# Tuning a nanobody against an F420-dependent oxidoreductase

The target is a PPOX class F420-dependent oxidoreductase from Streptomycetaceae.

Target sequence: MSRLTEFARRLASGPNYATIATIGKDGLPQQSVVWVKATDDGIAFSTVEGRVKHLNLLRDPRASVLIADRDNPYAYAVVRGAATMTRDGGPELIDELSHKYAGRSWLETATTPRVVVTIRAERVTEYGS

Starting nanobody: DVQLVESGGGLVQAGGSLRLSCAASGFTPSSYLEYWGRQAPGKGREWVSDIVPLNGKIDYASSVKGRFTISRDNAKNTLYLQMNNLKPEDTALYYCVKIITMSGYFYIPVWGQGTQVTVSS

In silico complex, binder last:
Amino acid sequence: MSRLTEFARRLASGPNYATIATIGKDGLPQQSVVWVKATDDGIAFSTVEGRVKHLNLLRDPRASVLIADRDNPYAYAVVRGAATMTRDGGPELIDELSHKYAGRSWLETATTPRVVVTIRAERVTEYGS
Amino acid sequence: DVQLVESGGGLVQAGGSLRLSCAASGFTPSSYLEYWGRQAPGKGREWVSDIVPLNGKIDYASSVKGRFTISRDNAKNTLYLQMNNLKPEDTALYYCVKIITMSGYFYIPVWGQGTQVTVSS
């Protein structure tokens, strides 16, 4: 059973930025920065319908997420697994993440729905733990 | 319960044309994204073209741009792929996928079984 390690869970729970890699249309990785939280079986982050990462994950759910310690870039975890996505809970998740990272409620400016992306932790690798 | 059925494949000489269809056989909830992919023997799946039904936005893989045209018939809820100037490299099992939005919340992929396209030199 794949699960977050204690180190990866700590990184995902703190206000550390994550870089997600998704598989683009040409088969090459596409990367972007996201806010994350730990879940029971992996990690979750927010996106908006129509963003490149959203469309990539609809076509191919394989994802790789690097979370580095904010104060020590040599300490990081990589979480790899399959994504699932839903609009359910979208506004709630981005608001939760806004409090975690920015200390305030989220002011939504997007014109398409918020999407919750959950990556099940199928493989976790760690560096500098 | 939704089933997708592709049709229009077959054997064709290089330079020829085929038109693929992807039809649903039951009630079809709204879809957010519809696309064609293909898989050649012993190869991984390759995205070919997609369309967003709500706004008609279309994109193509560079290997087929200018030769293939994706389209929809909204009344029949049928997805098409017009394939012109076919090359032996286009030989593959072509399949359609519709990403259904259930209750406006969940993204559910529905796959067709595929239709074989074989391009002889």

The target site spans helical residues His54, Leu55, Leu58 and Arg59, strand residues Thr84, Met85, Thr86 and Val115, and loop residues Lys25, Glu49, Gly50, Arg87 and Pro113.

All structures here are computed, and each verdict reflects a predicted interface rather than a measured affinity. Every variant is built on and compared with the incumbent, the best design so far. Substitutions are always in the nanobody, whose binding loops are CDR1 to CDR3, and numbering is sequential along each chain.

## Asp50Gln and Tyr107Val

What happens when CDR2 loses a charge and CDR3 a ring? The starting design has no reliable placement on the target, so the original contacts are unknown.

Prediction: The pair is expected to hurt. Placement remains uncertain, leaving no contacts to explain why.

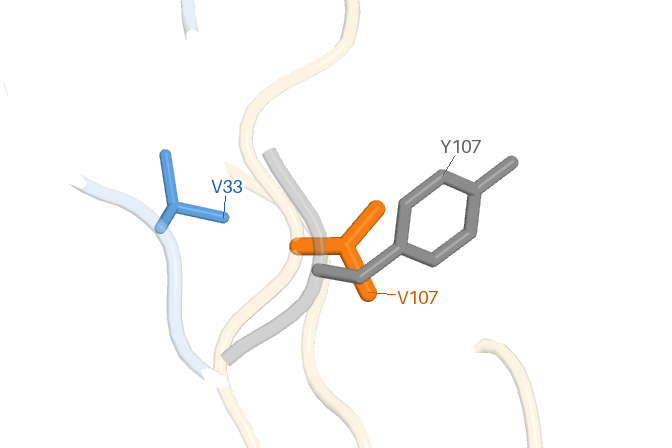
Tyr107Val near target Val33, with the old binder overlaid on the new pose, the old side chain gray, the new orange and the target blue. These views use one predicted model apiece and draw its polar contacts as dashes; some don't hold up in repeat predictions, and the text doesn't count them.

## Tyr105Gln

Does flexible, polar glutamine suit CDR3 better than Tyr105, whose contacts are also unknown?

Prediction: Glutamine is predicted to be deleterious. The nanobody still lacks a dependable pose, and the starting design stays.

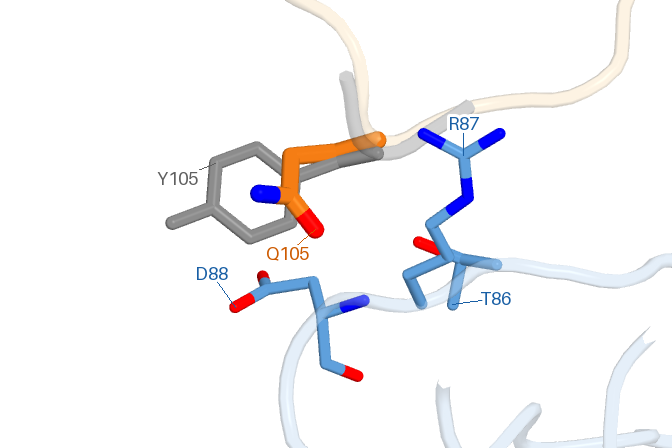
Tyr105Gln beside target Thr86, Arg87 and Asp88.

## Tyr105Gly

What about removing that side chain altogether?

Prediction: This is expected to help greatly, and Gly105 is carried forward. A well-defined complex appears, with a backbone-to-backbone hydrogen bond between Gly105 and target Arg87. Glycine's small size and flexibility may let CDR3 settle against the target's main chain.

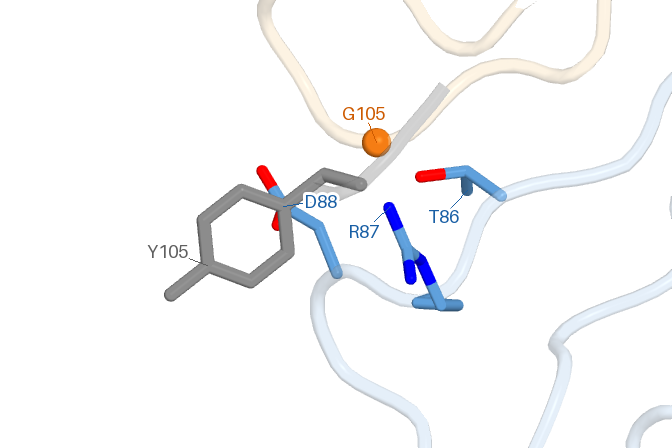
Tyr105Gly beside target Thr86, Arg87 and Asp88.

## Thr101Glu

Thr101 in CDR3 only grazes target Arg87. Would a negative charge suit this spot?

Prediction: Glutamate is predicted to be strongly deleterious, and the pose becomes uncertain. Repulsion from target Glu49 may outweigh any attraction to the arginine.

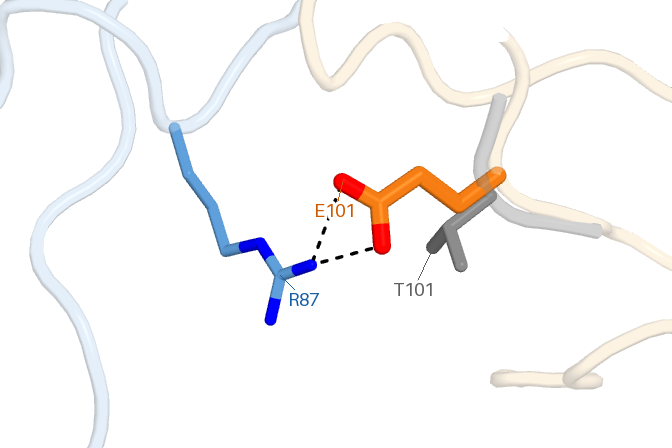
Thr101Glu near target Arg87.

## Tyr107Leu

Tyr107 in CDR3 lies against target His54, Leu58, Met85, Thr86, Arg87 and Val115, and hydrogen-bonds to target Glu49 and the Met85 backbone. Can leucine stand in?

Prediction: Leucine is expected to hurt badly. No reliable pose remains, suggesting that hydrophobicity alone cannot replace a flat ring tipped with a hydroxyl.

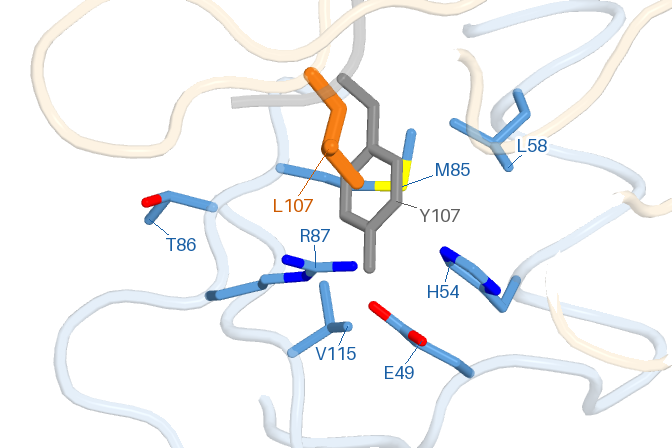
Tyr107Leu among target Glu49, His54, Leu58 and Met85.

## Tyr32Arg, Asp59Gln and Gly105Tyr

Tyr32 in CDR1 rests on target Glu49, His54 and Leu58 and hydrogen-bonds to the target's Gly50 backbone. Asp59 in CDR2 forms a salt bridge with target Lys25, while Gly105 bonds to target Arg87. What if all three change?

Prediction: The combination is predicted to be highly deleterious, with no trustworthy placement. Restoring Tyr105 undoes the earlier gain and is a plausible cause, though the others may contribute.

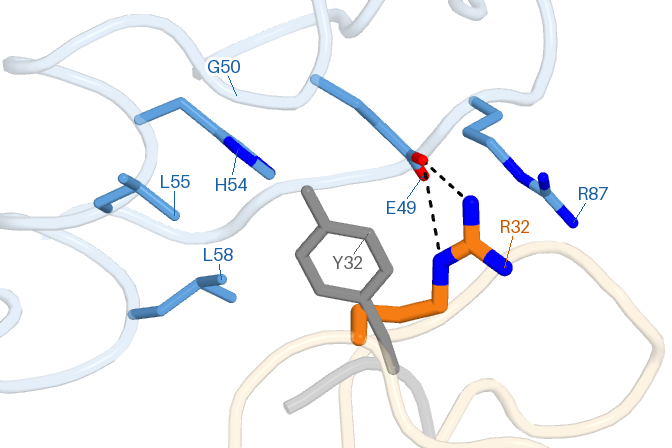
Tyr32Arg near target Glu49, Gly50, His54 and Leu58.

## Leu33Met and Tyr107Val

Leu33 in CDR1 brushes target Leu55 and Leu58, while Tyr107 spans the target's helix and strands. How do a longer methionine and a smaller valine fare?

Prediction: Together they are expected to hurt severely. The complex is no longer well defined, probably reflecting the lost tyrosine, although methionine is not tested alone.

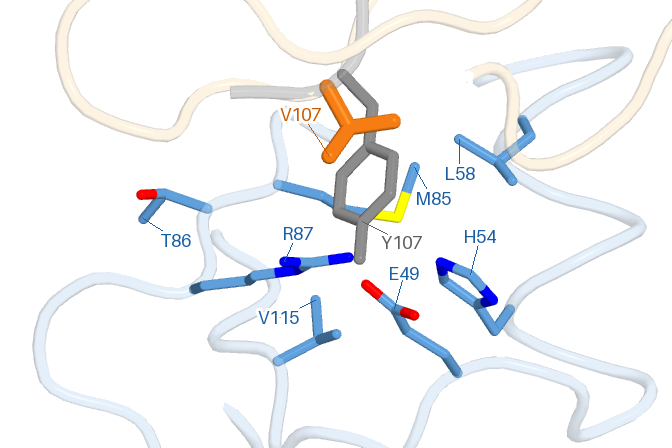
Tyr107Val among target Glu49, His54, Leu58 and Met85.

## Tyr107Ile

Can isoleucine, a little larger than valine, fill Tyr107's place between target His54, Leu58 and Met85?

Prediction: It is predicted to be strongly deleterious, leaving the pose unresolved. Like leucine, it presumably lacks the reach and hydrogen bonding this position needs.

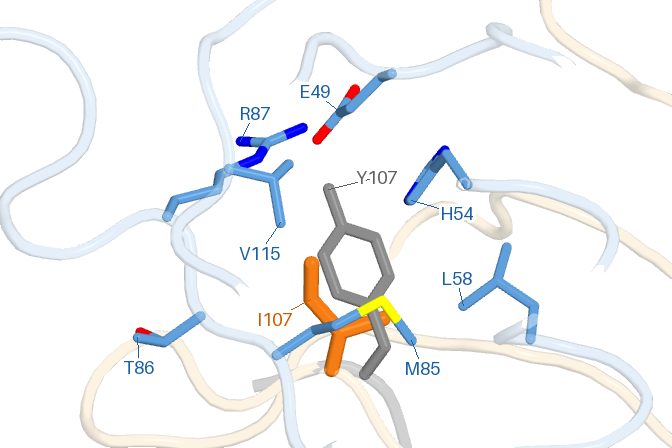
Tyr107Ile among target His54, Leu58, Met85 and Val115.

## Tyr35Val, Asp59Glu and Ile99Thr

Tyr35 in CDR1 leans on target Arg59, Asp59 pairs with target Lys25, and Ile99 in CDR3 meets target Leu58. What comes of lengthening the acid and shrinking the other two?

Prediction: The set is expected to hurt. Glu59 keeps the salt bridge, but Val35 makes no steady contact and Thr99 only skims target Leu58. Lost packing is the likelier cause.

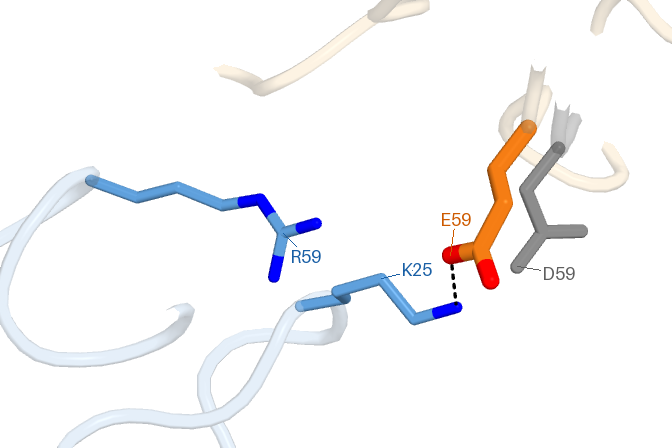
Nanobody Asp59Glu with target Lys25 and Arg59.

## Tyr32Ile, Thr101Arg and Phe106Arg

Tyr32 contacts target Glu49, Gly50, His54 and Leu58. In CDR3, Thr101 grazes target Arg87 and Phe106 rests on target Thr86. What does trading rings for a more positive surface do?

Prediction: The trio is predicted to be beneficial and joins the incumbent. Arg101 forms a salt bridge with target Glu49 and lies against target Arg87 despite their like charges. Ile32 still meets target Glu49 and Leu58, while Arg106 makes only glancing contacts.

Elsewhere, Asp50 gains a salt bridge to target Lys25 and Met102 a backbone hydrogen bond to target Arg87, though Tyr107 loses its backbone bond to target Met85. Arg101's charge pairing may drive the gain, consistent with glutamate's poor showing there, but no variant isolates it.

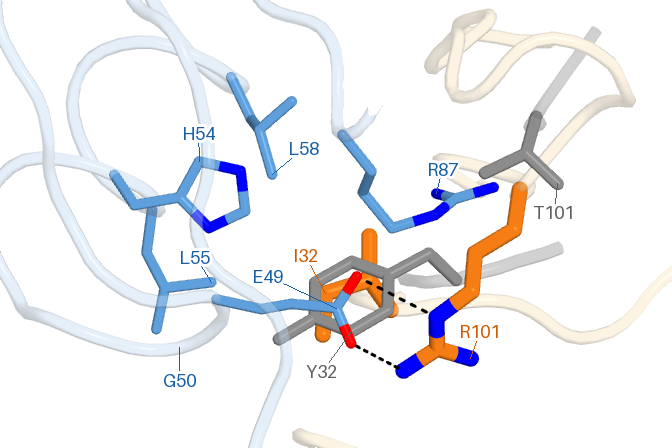
Tyr32Ile and Thr101Arg with target Glu49, Leu58 and Arg87.

## Gly105Glu and Arg106Asn

Gly105's backbone now hydrogen-bonds to target Thr86 and Arg87, while Arg106 lightly touches target Met85 through Arg87. Would an acid and an amide fit here?

Prediction: They are expected to hurt. Asn106 gains a hydrogen bond to target Thr86, but Glu105 makes no stable contact and neighbouring Gly104 loses its backbone bond to that threonine. The new bond apparently cannot compensate.

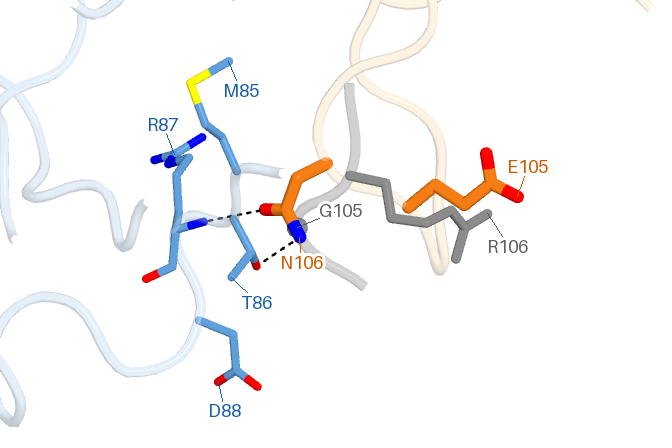
Gly105Glu and Arg106Asn near target Met85 through Asp88, with the old binder overlaid on the new pose.

## Ile99Phe, Gly105Glu and Arg106Pro

Ile99 sits against target Leu58, while Gly105 and Arg106 run alongside target Thr86 and Arg87. How does a bulkier, stiffer CDR3 do?

Prediction: A strongly deleterious effect is predicted, with no dependable pose. Losing glycine and adding proline may distort the loop, and phenylalanine could add crowding.

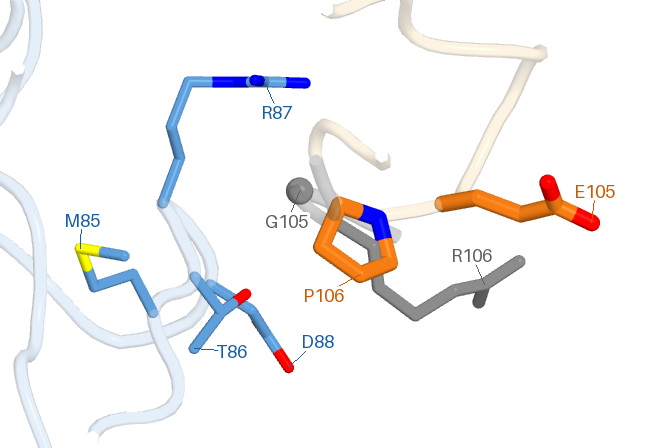
Gly105Glu and Arg106Pro near target Met85 through Asp88, with the variant overlaid on the earlier pose.

## Ile32Leu and Tyr107Phe

Ile32 touches target Glu49 and Leu58, and Tyr107 hydrogen-bonds to that same glutamate. Do two conservative substitutions matter?

Prediction: They are expected to hurt greatly, and placement becomes unreliable. Phenylalanine keeps the ring, which points to a role for tyrosine's hydroxyl, although Leu32 may share the blame.

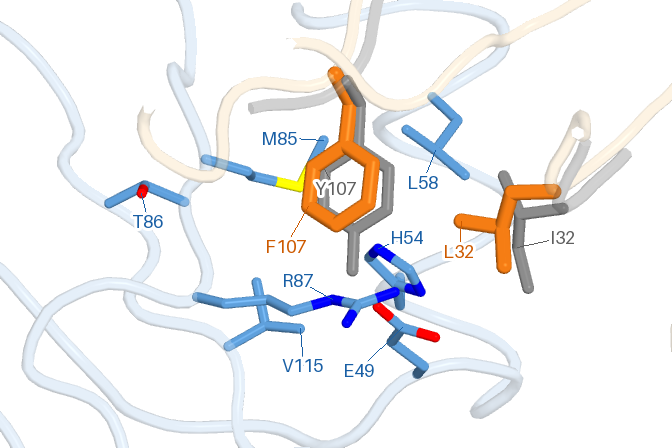
Tyr107Phe and Ile32Leu with target Glu49, His54 and Leu58.

## Ile32Phe, Asp59Tyr and Gly105Tyr

Ile32 meets target Glu49 and Leu58, Asp59 pairs with target Lys25, and Gly105 bonds to target Thr86 and Arg87. What if all become aromatic?

Prediction: This is predicted to be highly deleterious. Phe32 spreads across the target helix, Tyr59 reaches target Leu55, and Tyr105 keeps the backbone bonds while adding packing. However, the salt bridges from nanobody positions 50 and 59 to target Lys25 vanish, which may cost more than the rings supply.

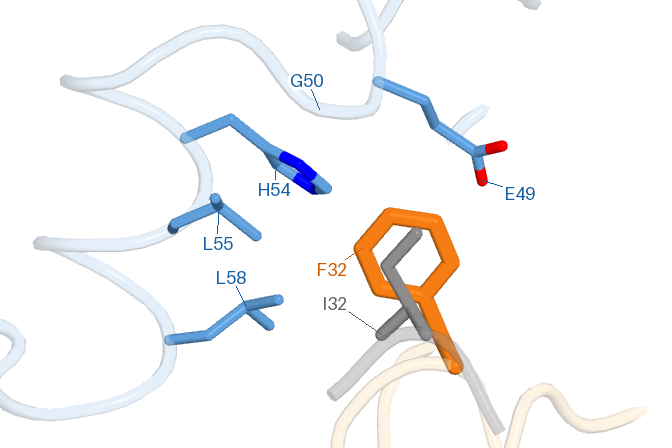
Ile32Phe with target Glu49, His54, Leu55 and Leu58.

## Leu54Gly and Tyr107Arg

Leu54 in CDR2 just reaches target Thr112, and Tyr107 bonds to target Glu49. Can arginine serve that acid while Leu54 is trimmed away?

Prediction: The pair is expected to hurt severely, leaving no convincing pose. Arginine probably cannot reproduce tyrosine's fit, though glycine might also loosen CDR2.

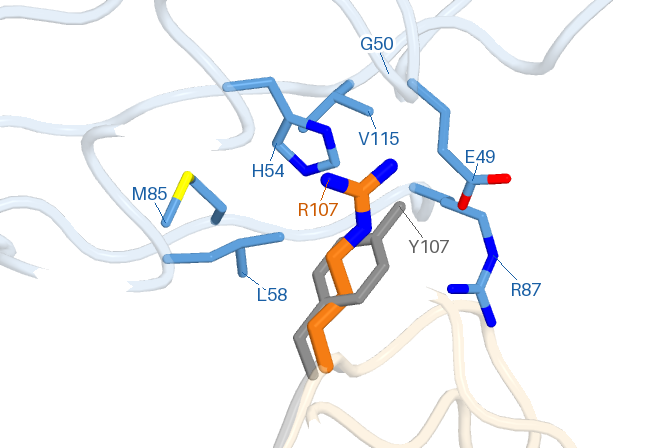
Tyr107Arg near target Glu49, His54 and Arg87, with the variant overlaid on the earlier pose.

## Leu54Ser and Gly105Leu

Leu54 skims target Thr112, while Gly105 holds target Thr86 and Arg87 through its backbone. What if the first shrinks and the second grows?

Prediction: The result is predicted to be deleterious. Ser54 has no lasting contact. Leu105 retains the backbone bonds and rests on target Arg87 and Asp88, but nanobody Gly104 loses its bond to target Thr86. Loop strain is possible, though the contacts give no clear explanation.

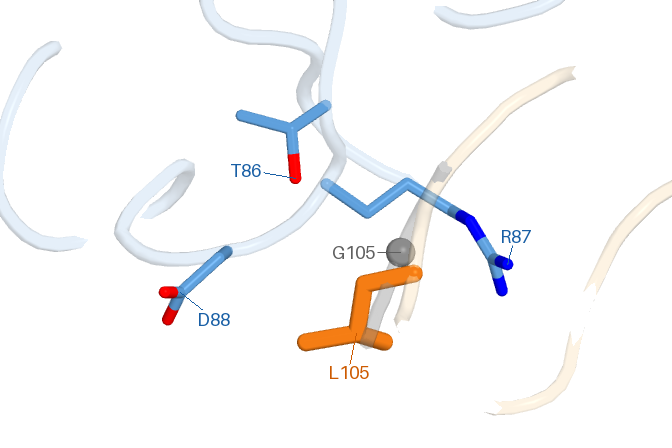
Gly105Leu beside target Thr86, Arg87 and Asp88.

## Pro53Leu and Met102Thr

Pro53 in CDR2 has no steady target contact, and Met102 in CDR3 makes a backbone hydrogen bond to target Arg87. Do their side chains matter?

Prediction: The substitutions are expected to help, and both are kept. Their own contacts are unchanged, but Leu33 gains packing against target Leu58, Val52 against target Leu55, and Leu54 against target Glu49. Removing proline may let CDR2 settle closer, though neither substitution is tested alone. Gly104's bond to target Thr86 disappears here too, so it seems dispensable.

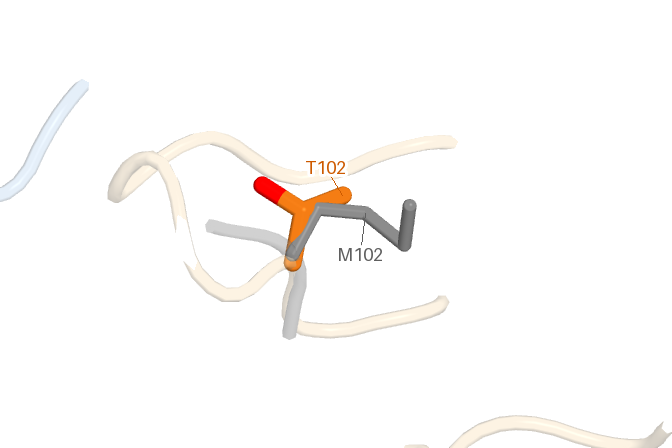
Met102Thr, with no target residue close enough to be drawn.

## The resulting design

The best design overall carries Tyr32Ile, Pro53Leu, Thr101Arg, Met102Thr, Tyr105Gly and Phe106Arg. Together they are predicted to be strongly beneficial relative to the start, and the interface is modelled with confidence.

Final nanobody: DVQLVESGGGLVQAGGSLRLSCAASGFTPSSILEYWGRQAPGKGREWVSDIVLLNGKIDYASSVKGRFTISRDNAKNTLYLQMNNLKPEDTALYYCVKIIRTSGGRYIPVWGQGTQVTVSS

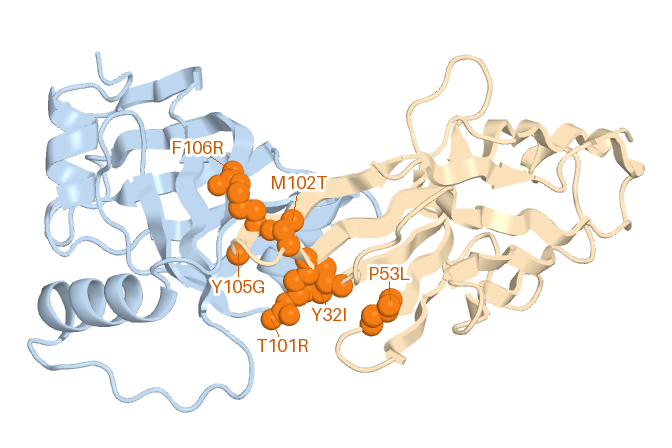
The final complex, with the target pale blue, the nanobody pale orange and its substituted side chains as orange spheres.

## What this target wants

The predictions favor a CDR3 anchored by Tyr107, which hydrogen-bonds to target Glu49 and nestles among target His54, Leu58, Met85, Arg87 and Val115. They also favor glycine at 105, its backbone bonded to target Thr86 and Arg87.

Around that core, the preferred design matches charges: Arg101 faces target Glu49, Asp50 and Asp59 pair with target Lys25, and Asp50 also reaches target Arg59. Hydrophobic or aromatic side chains at nanobody positions 33, 35, 52 and 99 cover the target helix. Support for these surrounding roles is less direct, coming from modelled contacts and combined substitutions.

The predictions argue against replacing Tyr107, adding a side chain at 105, placing an acid at 101, or trading the salt bridges to target Lys25 for aromatic bulk.